# Reading a Nanobody Interface with Rof, Swap by Swap

An isoleucine on a strand of the target offers a branched, oily side chain among largely polar neighbours. The target is the transcriptional antiterminator Rof from Campylobacterales, and the binder is a nanobody of 121 residues. No binding measurement enters this discussion: every structure and every outcome is computed.

Target sequence: MDKKYTPVPCAFYDEFEVAAVKGQICEIVYLENDVEKIIKSKIINLQTKDKEEFVILENNQKIRLDFIQLFNGESPKNKKYC

Starting nanobody: EVQLVESGGGLVQPGGSLTLSCAASGSSISNYFLAWYRQAPGKKRELVAGISPLGYTGYMDSVKGRFTISRDNAKNSVYLQMNSLRAEDTAVYYCTAELFSLRRTDTREYWGQGTLVTVSS

Folding the sequences together gives this model.
Amino acid sequence: MDKKYTPVPCAFYDEFEVAAVKGQICEIVYLENDVEKIIKSKIINLQTKDKEEFVILENNQKIRLDFIQLFNGESPKNKKYC
Amino acid sequence: EVQLVESGGGLVQPGGSLTLSCAASGSSISNYFLAWYRQAPGKKRELVAGISPLGYTGYMDSVKGRFTISRDNAKNSVYLQMNSLRAEDTAVYYCTAELFSLRRTDTREYWGQGTLVTVSS
């Protein structure tokens, strides 16, 4: 909660949206308290609150998008901003 | 613009079952993420179960296998079937509706007033 949210590239955001709408099982590598974690899950919701963006997973876990290091093996650093 | 009214709460013995219902009015819920939250006295509110517009469900670990969320868009309603109830399930349960943040839109959320579930001998 200490880190200011950095908006992710729109091409990265679009991948979450497509996966959520299609009900795809996703592999998400993310940081939690500076520790890298991996989860496989469908995305059941997308939230934008207080200018921060989140995915909600099947175990009700909520992950802010700028903590996601890899989505299905793809880094946000290889994605274009709109 | 969406109003939510919960019903079905009450007193039940451990191991028992209860069905919560939530009726929506004002707008169709068909495009909404629907969820049940609960809050016990002195505890933080927690997401118990959620269901996406297309029917994909999620559950907190402690209720998985015991609780089932479902939606009936034709009746503009969402349900929580609670089986094998435990004392720790005692809480006020809230029905919620929120739109997916498609195209990075701000989430708008609506909450019911809550229904009390007490699991006690």

Numbering runs sequentially along each chain and follows no antibody scheme. That isoleucine is Rof I44, and at the start the nanobody's F33, S52 and F100 rest against it, one from each binding loop: CDR1, CDR2 and CDR3. Each design is compared with its parent, the best design so far, and every swap is in the nanobody.

## Design 1: G58Y and L102K

Q: Should G58Y and L102K go into an affinity-maturation round?

A: No; together they are predicted to undermine binding severely. In the parent, G58 of CDR2 grazes Rof I44, E58 and N60, while L102 of CDR3 leans on Rof E17. The variant has no reliable bound structure. A tyrosine may not fit where glycine sits, but we cannot separate its effect from the lysine's.

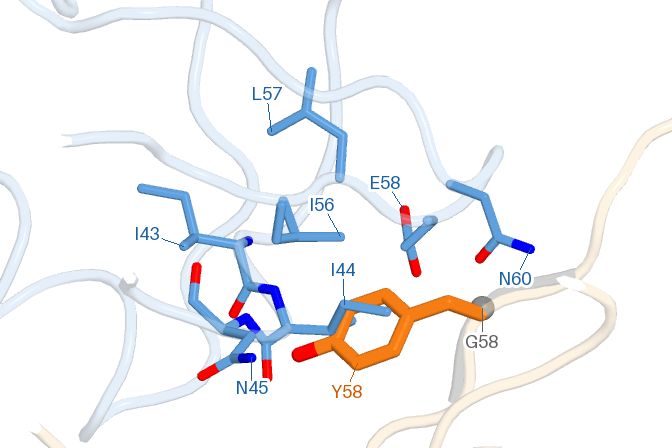
G58Y is overlaid on the parent's pose near Rof I44, E58 and N60, with the old side chain gray, the new one orange and target residues blue. Throughout, dashed lines are the polar contacts of just the one model drawn; the description keeps to bonds found in a majority of the models.

## Design 2: S52Y and F100I

Q: Is the variant with S52Y and F100I a stronger or weaker binder than the parent?

A: Much weaker, by prediction. S52 in CDR2 sits against Rof I44, and F100 in CDR3 covers Rof I44 and N45. With one side chain enlarged and the other trimmed, the nanobody cannot be placed with confidence, so no new contacts tell us which is responsible. The start remains the parent.

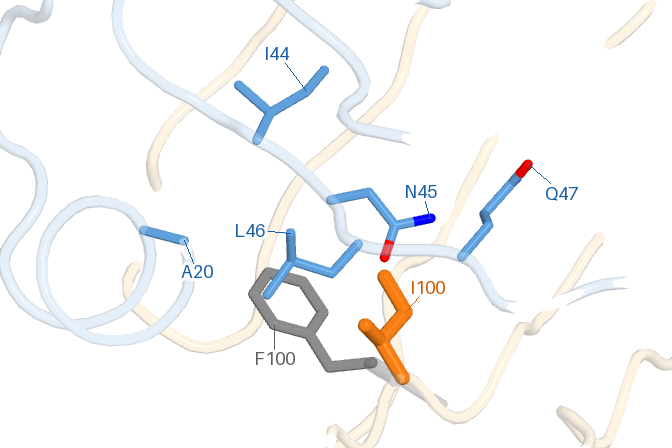
F100I is overlaid on the parent's pose beside Rof I44, N45 and L46.

## Design 3: F100I

Q: Is binding to Rof preserved with F100I alone?

A: Preserved and greatly improved, the prediction says. The phenylalanine lies on Rof I44 and N45, whereas the isoleucine settles on Rof L46. A compact, branched side chain probably fits that leucine better than a flat ring fits the old spot. This also points to S52Y as the trouble in design 2. F100I is carried forward.

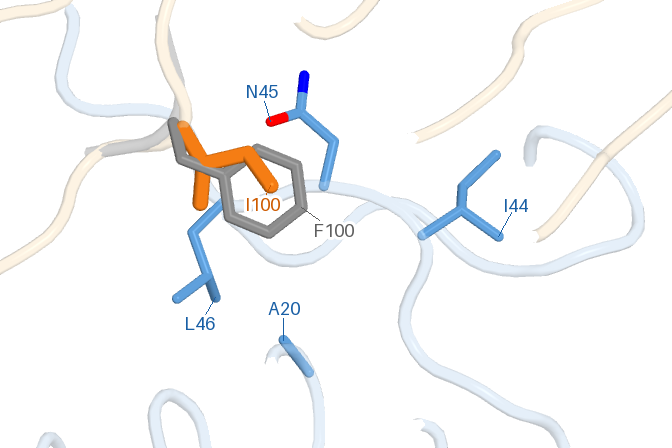
F100I appears with Rof A20, I44, N45 and L46.

## Design 4: L54Q

Q: Could L54Q boost the nanobody's affinity for Rof?

A: Yes, it is expected to boost binding. Leucine at this CDR2 position only brushes Rof V21, and glutamine brushes both A20 and V21 of that helix. A polar tip may suit a partly exposed position better.

CDR3 shifts as well. I100 gains contact with Rof Q47, and D106 meets Rof K49 and hydrogen-bonds to the backbone of Rof D50, while S101 loses its hydrogen bonds to Rof Y13 and L46. The benefit may therefore be partly indirect. L54Q joins the parent.

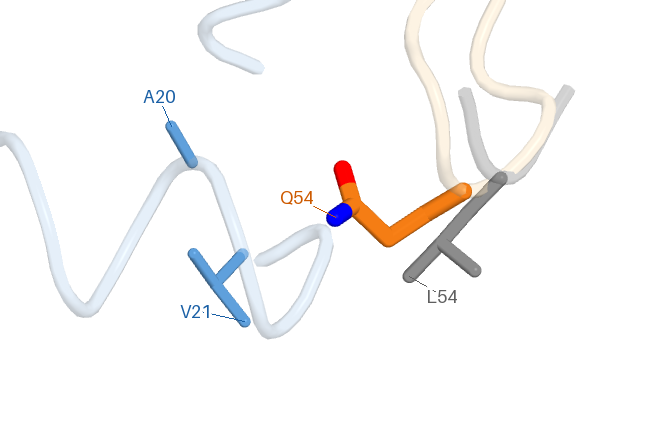
L54Q is shown next to Rof A20 and V21.

## Design 5: T105G

Q: Does T105G belong in an affinity-maturation round?

A: No; it seems to undermine modelled binding badly. Threonine and glycine alike make only glancing contact with Rof T48. Elsewhere in CDR3, E109 gains a salt bridge to Rof K49, but I100 and D106 lose the contacts they acquired in design 4. Perhaps threonine holds the loop in a shape that flexible glycine does not maintain.

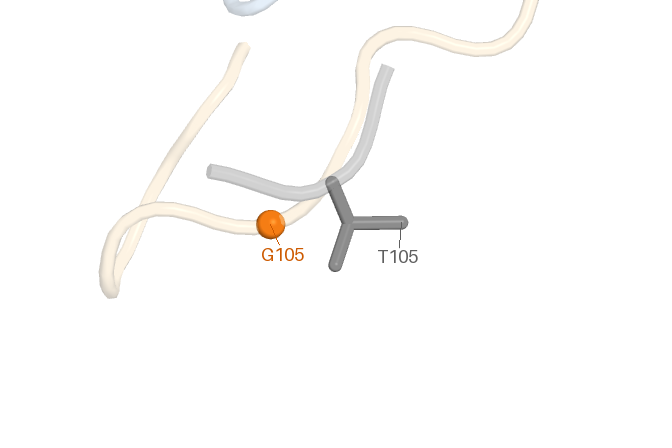
T105G is shown with the parent overlaid on the new pose and no Rof residue near enough to draw.

## Design 6: L102G and R104G

Q: Do L102G and R104G make a stronger or weaker binder than the parent?

A: Stronger, as computed. In the parent's CDR3, L102 has no lasting contact with the target, while R104 rests on Rof P7 and hydrogen-bonds through its backbone to Rof E53. Neither glycine holds a steady contact. D106 gains packing against Rof T48, and I100 lets go of Rof Q47.

Shedding two bulky side chains may let the loop settle, though the contacts explain little and neither swap can take the credit alone. Both are carried forward.

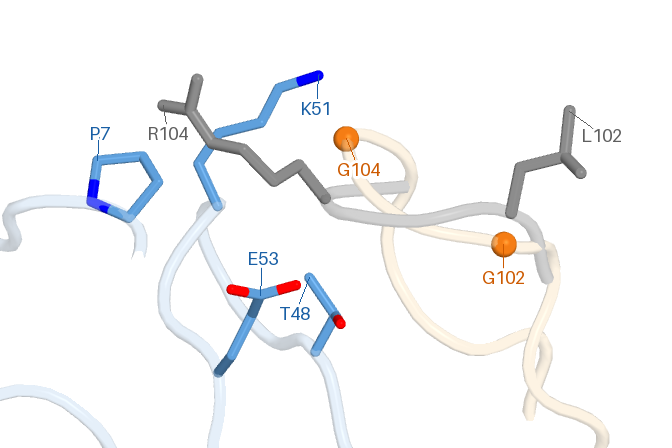
L102G and R104G are shown with Rof P7, T48, K51 and E53.

## Design 7: F33Y and G50V

Q: Does binding survive F33Y together with G50V?

A: No, predicted binding is sharply reduced. F33 in CDR1 lies across Rof I44 and N45, and G50 in CDR2 just reaches Rof I44. The variant yields no trustworthy pose. Both swaps add bulk near the same isoleucine, so crowding by either is plausible.

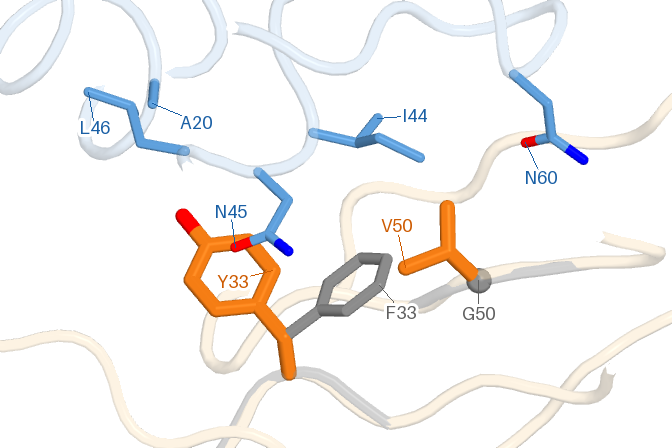
F33Y and G50V are overlaid on the parent's pose around Rof I44 and N45.

## Design 8: Q54L and D106R

Q: Could Q54L with D106R raise affinity?

A: No, the pair is expected to reduce it greatly, and the bound arrangement becomes uncertain. In the parent, Q54 rests on Rof V21, while D106 lies against Rof T48 and K49 and hydrogen-bonds to the backbone of Rof D50 and K51. Arginine cannot accept hydrogen bonds as aspartate does, and the target's lysines may repel it. Yet Q54L also undoes a favorable swap, so the blame may be shared.

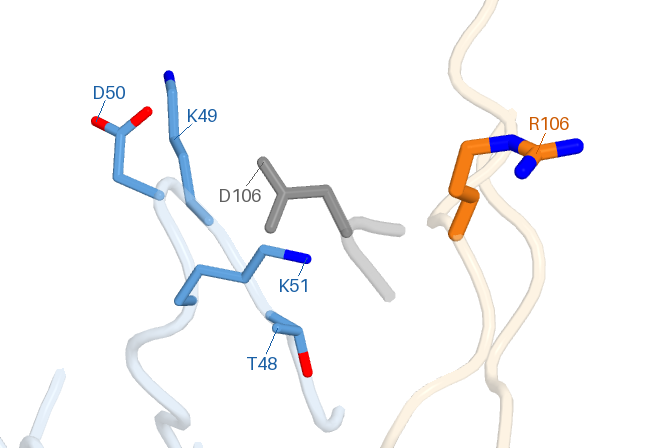
D106R is overlaid on the parent's pose beside Rof T48, K49, D50 and K51.

## Design 9: E98D and D106E

Q: Should affinity maturation include E98D and D106E?

A: They are optional; predicted binding seems unaffected. In CDR3, the shorter D98 keeps the hydrogen bonds to Rof N45 and Q47 but gives up packing on the latter. The longer E106 keeps the aspartate's contacts and also leans on Rof D50.

R103 adds packing on Rof V8 and E53, and E109 pairs with Rof K49, while I100 leaves Rof L46. Retaining both carboxylates may matter more than their exact reach. The parent stays as it is.

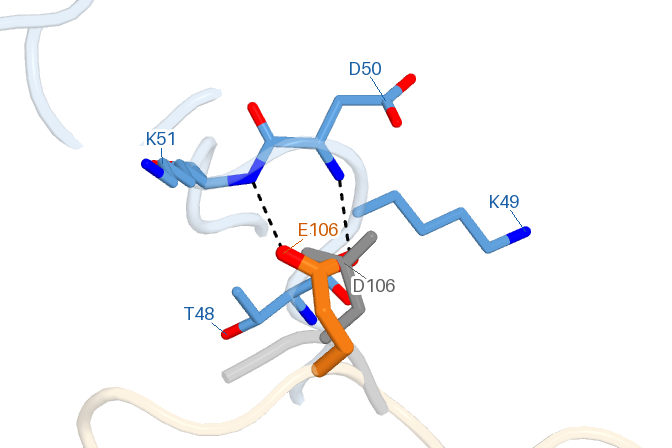
D106E appears beside Rof T48, K49, D50 and K51.

## Design 10: S52V

Q: Is the S52V variant stronger or weaker than the parent?

A: Far weaker in the prediction, with no dependable pose. The parent's S52 only skims Rof I44. Valine might look like a natural partner for isoleucine, but it adds bulk and removes a hydroxyl. Taken with the tyrosine of design 2, this suggests that the position has room only for something small.

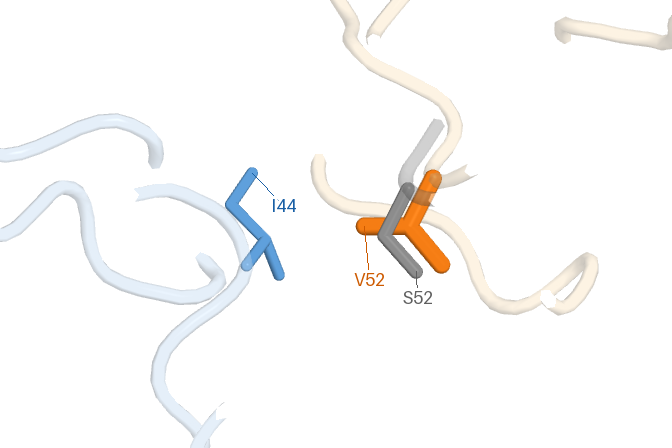
S52V is shown with Rof I44.

## Design 11: Y56I and I100R

Q: Is binding preserved with Y56I and I100R?

A: No, computed binding falls steeply. Y56 in CDR2 lies on Rof K22 and G23 and hydrogen-bonds to that lysine's backbone. Isoleucine contacts Rof G23, K42 and I44 but cannot make the bond. Meanwhile, R100 trades the isoleucine's packing on Rof L46 for faint contact with Rof A20, V21, N45 and L46. Either loss could account for the result.

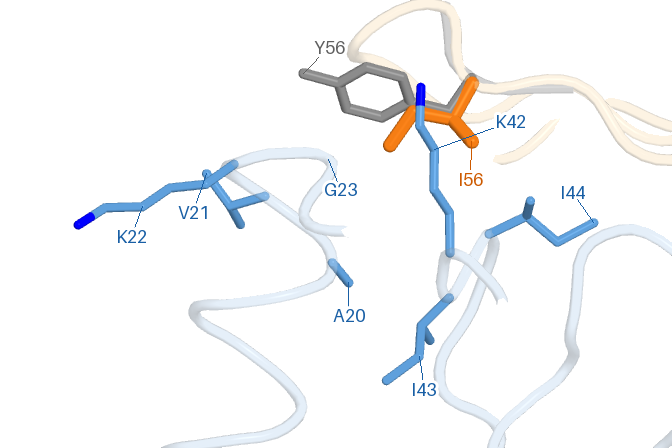
Y56I is shown among Rof K22, G23, K42 and I44.

## Design 12: R103G

Q: Could R103G tighten the hold on Rof?

A: No, it is predicted to loosen it greatly. R103 in CDR3 hydrogen-bonds to the backbone of Rof V8, lies against Rof Y13 and forms a salt bridge with Rof E53, the role R104 has in the starting design. Glycine keeps only faint contacts, and I100 and D106 lose their packing too. The arginine probably anchors the loop, which would explain why glycine is tolerated on either side of it but not here.

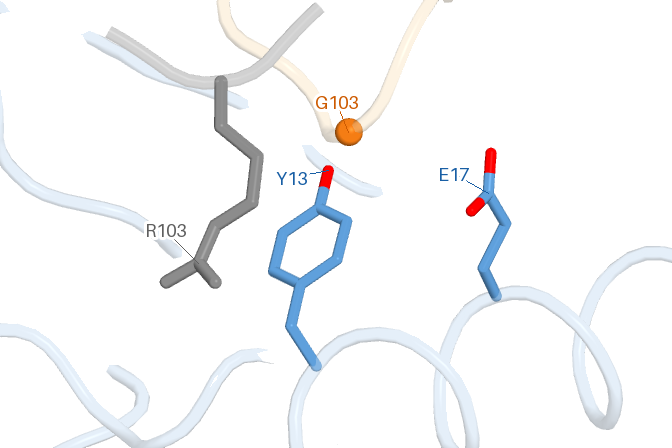
R103G is shown near Rof Y13 and E17, with the parent overlaid on the new pose.

## Design 13: F33V and T57N

Q: Should F33V and T57N advance to affinity maturation?

A: No; they appear to cut predicted binding heavily. V33 still reaches Rof N45 but loses the phenylalanine's contact with Rof I44. At position 57 in CDR2, threonine and asparagine both merely graze Rof I44 and E58. The missing ring is the likelier cause, although this pair does not isolate it.

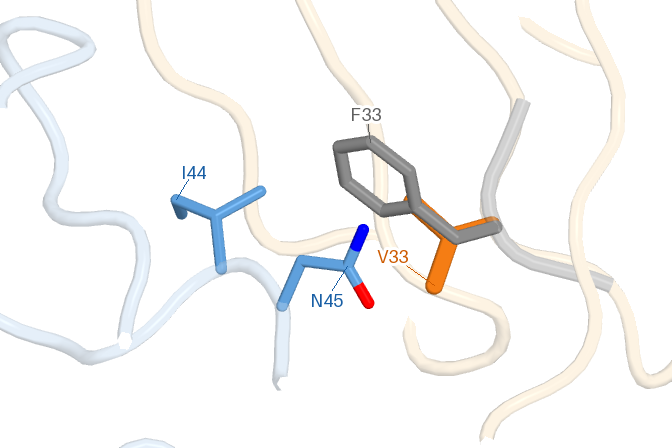
F33V appears with Rof I44 and N45.

## Design 14: T57I and D106Y

Q: With T57I and D106Y, is the nanobody a stronger or weaker binder?

A: Much weaker, as modelled. I57 stays as marginal to the interface as the threonine. Y106 hardly reaches Rof T48 and loses the aspartate's hydrogen bonds to the target backbone. Q54 also slips off Rof V21, while R103 gains packing on Rof E53. Designs 8, 9 and 14 together suggest a preference for an acid at 106, though each carries a second swap.

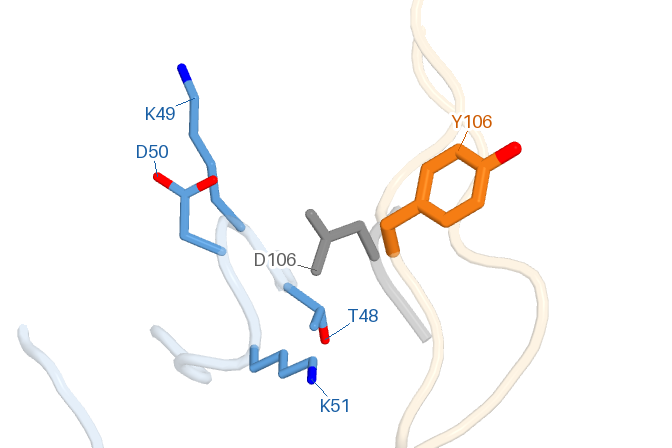
D106Y is shown alongside Rof T48, K49, D50 and K51.

## Design 15: Q54G

Q: Does the Q54G variant preserve binding?

A: No, predicted binding is reduced. Glutamine rests on Rof V21, and glycine makes no stable contact. Since glutamine also outperforms leucine, the position may reward a side chain that both reaches the helix and ends in a polar group.

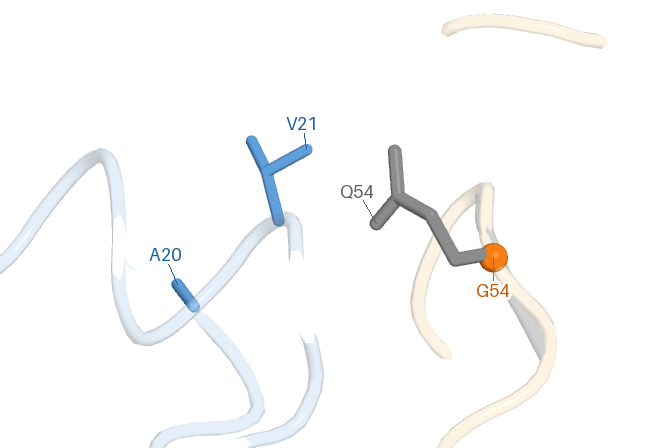
Q54G appears near Rof A20 and V21.

## Design 16: F33K

Q: Could F33K improve affinity for the target?

A: No, a large drop is expected. The parent's ring covers Rof I44 and N45, while the lysine variant finds no convincing pose. A flexible, charged chain is probably a poor substitute for a broad nonpolar face. Here a single swap implicates position 33, as designs 7 and 13 could not.

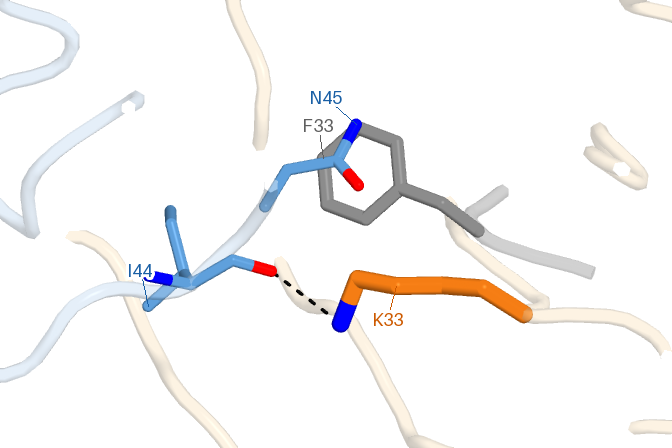
F33K is shown with Rof I44 and N45.

## Design 17: Y56S

Q: Is Y56S worth taking into affinity maturation?

A: No; it is predicted to undermine binding substantially. Serine only brushes Rof G23, K42 and I44, losing the tyrosine's packing and its hydrogen bond to the backbone of Rof K22. Serine offers a hydroxyl without reach, and the isoleucine of design 11 offers bulk without a hydroxyl. The site seems to want both.

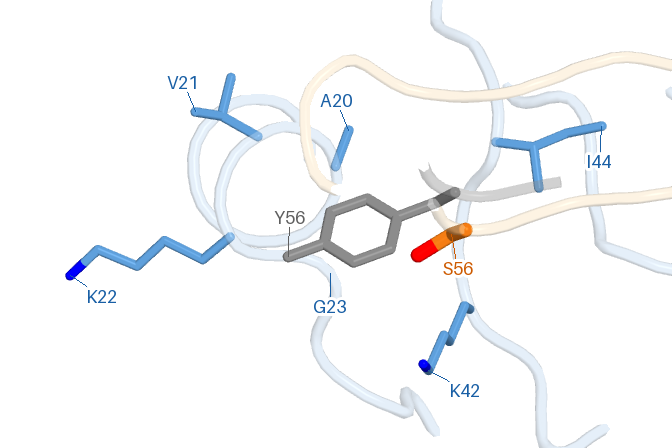
Y56S appears among Rof K22, G23, K42 and I44.

## Design 18: Y59T

Q: Is the Y59T variant a stronger or weaker binder than the parent?

A: Neither; it is predicted to be about on par. This CDR2 residue shares a backbone-to-backbone hydrogen bond with Rof E58, and threonine retains it. Because that bond uses no side-chain atoms, the ring is presumably dispensable. The parent keeps Y59.

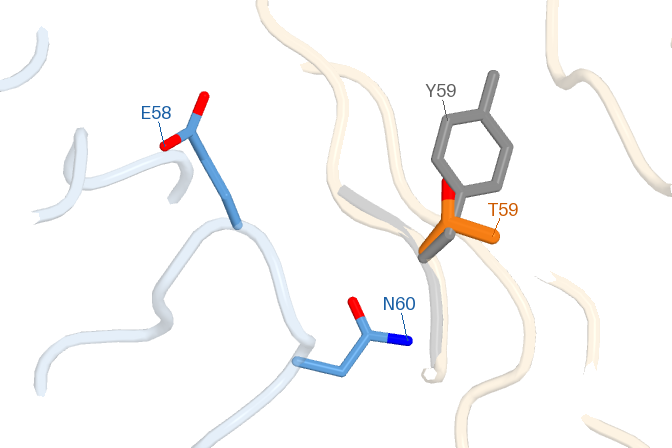
Y59T is shown beside Rof E58 and N60.

## What Rof wants from a binder

The best of the series is design 6, which carries L54Q, F100I, L102G and R104G. It is predicted to bind far better than the start, and its interface is modelled with confidence.

Final nanobody: EVQLVESGGGLVQPGGSLTLSCAASGSSISNYFLAWYRQAPGKKRELVAGISPQGYTGYMDSVKGRFTISRDNAKNSVYLQMNSLRAEDTAVYYCTAELISGRGTDTREYWGQGTLVTVSS

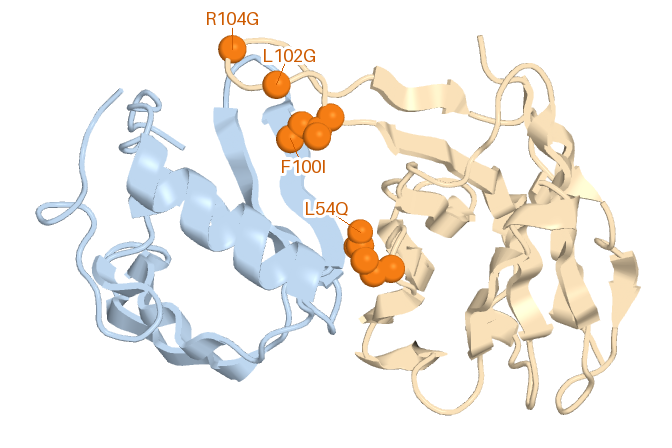
The whole final complex shows Rof in pale blue and the nanobody in pale orange, with orange spheres marking L54Q, F100I, L102G and R104G.

Along the target's strand, the predictions favor a nanobody with phenylalanine at 33 over Rof I44 and N45, isoleucine at 100 against Rof L46, and an acid at 98 bonding to Rof N45 and Q47. Around that core they favor tyrosine at 56 for the backbone of Rof K22, glutamine at 54 beside Rof V21, and arginine at 103 for Rof V8, Y13 and E53. An acid at 106 appears to suit the backbone of Rof D50 and K51, despite the like charge nearby.

The nanobody's backbone adds hydrogen bonds from framework residues L47 and V48 to Rof N60, from T107 to Rof T48, and from position 59, whether tyrosine or threonine, to Rof E58.

The predictions argue against enlarging S52 and, less certainly, against adding bulk at G50 or G58 or positive charge at 100 or 106. They favor glycine at 102 and 104 as a pair, but disfavor it at 54, 103 and 105, where a side chain seems either to hold the target or to shape the loop.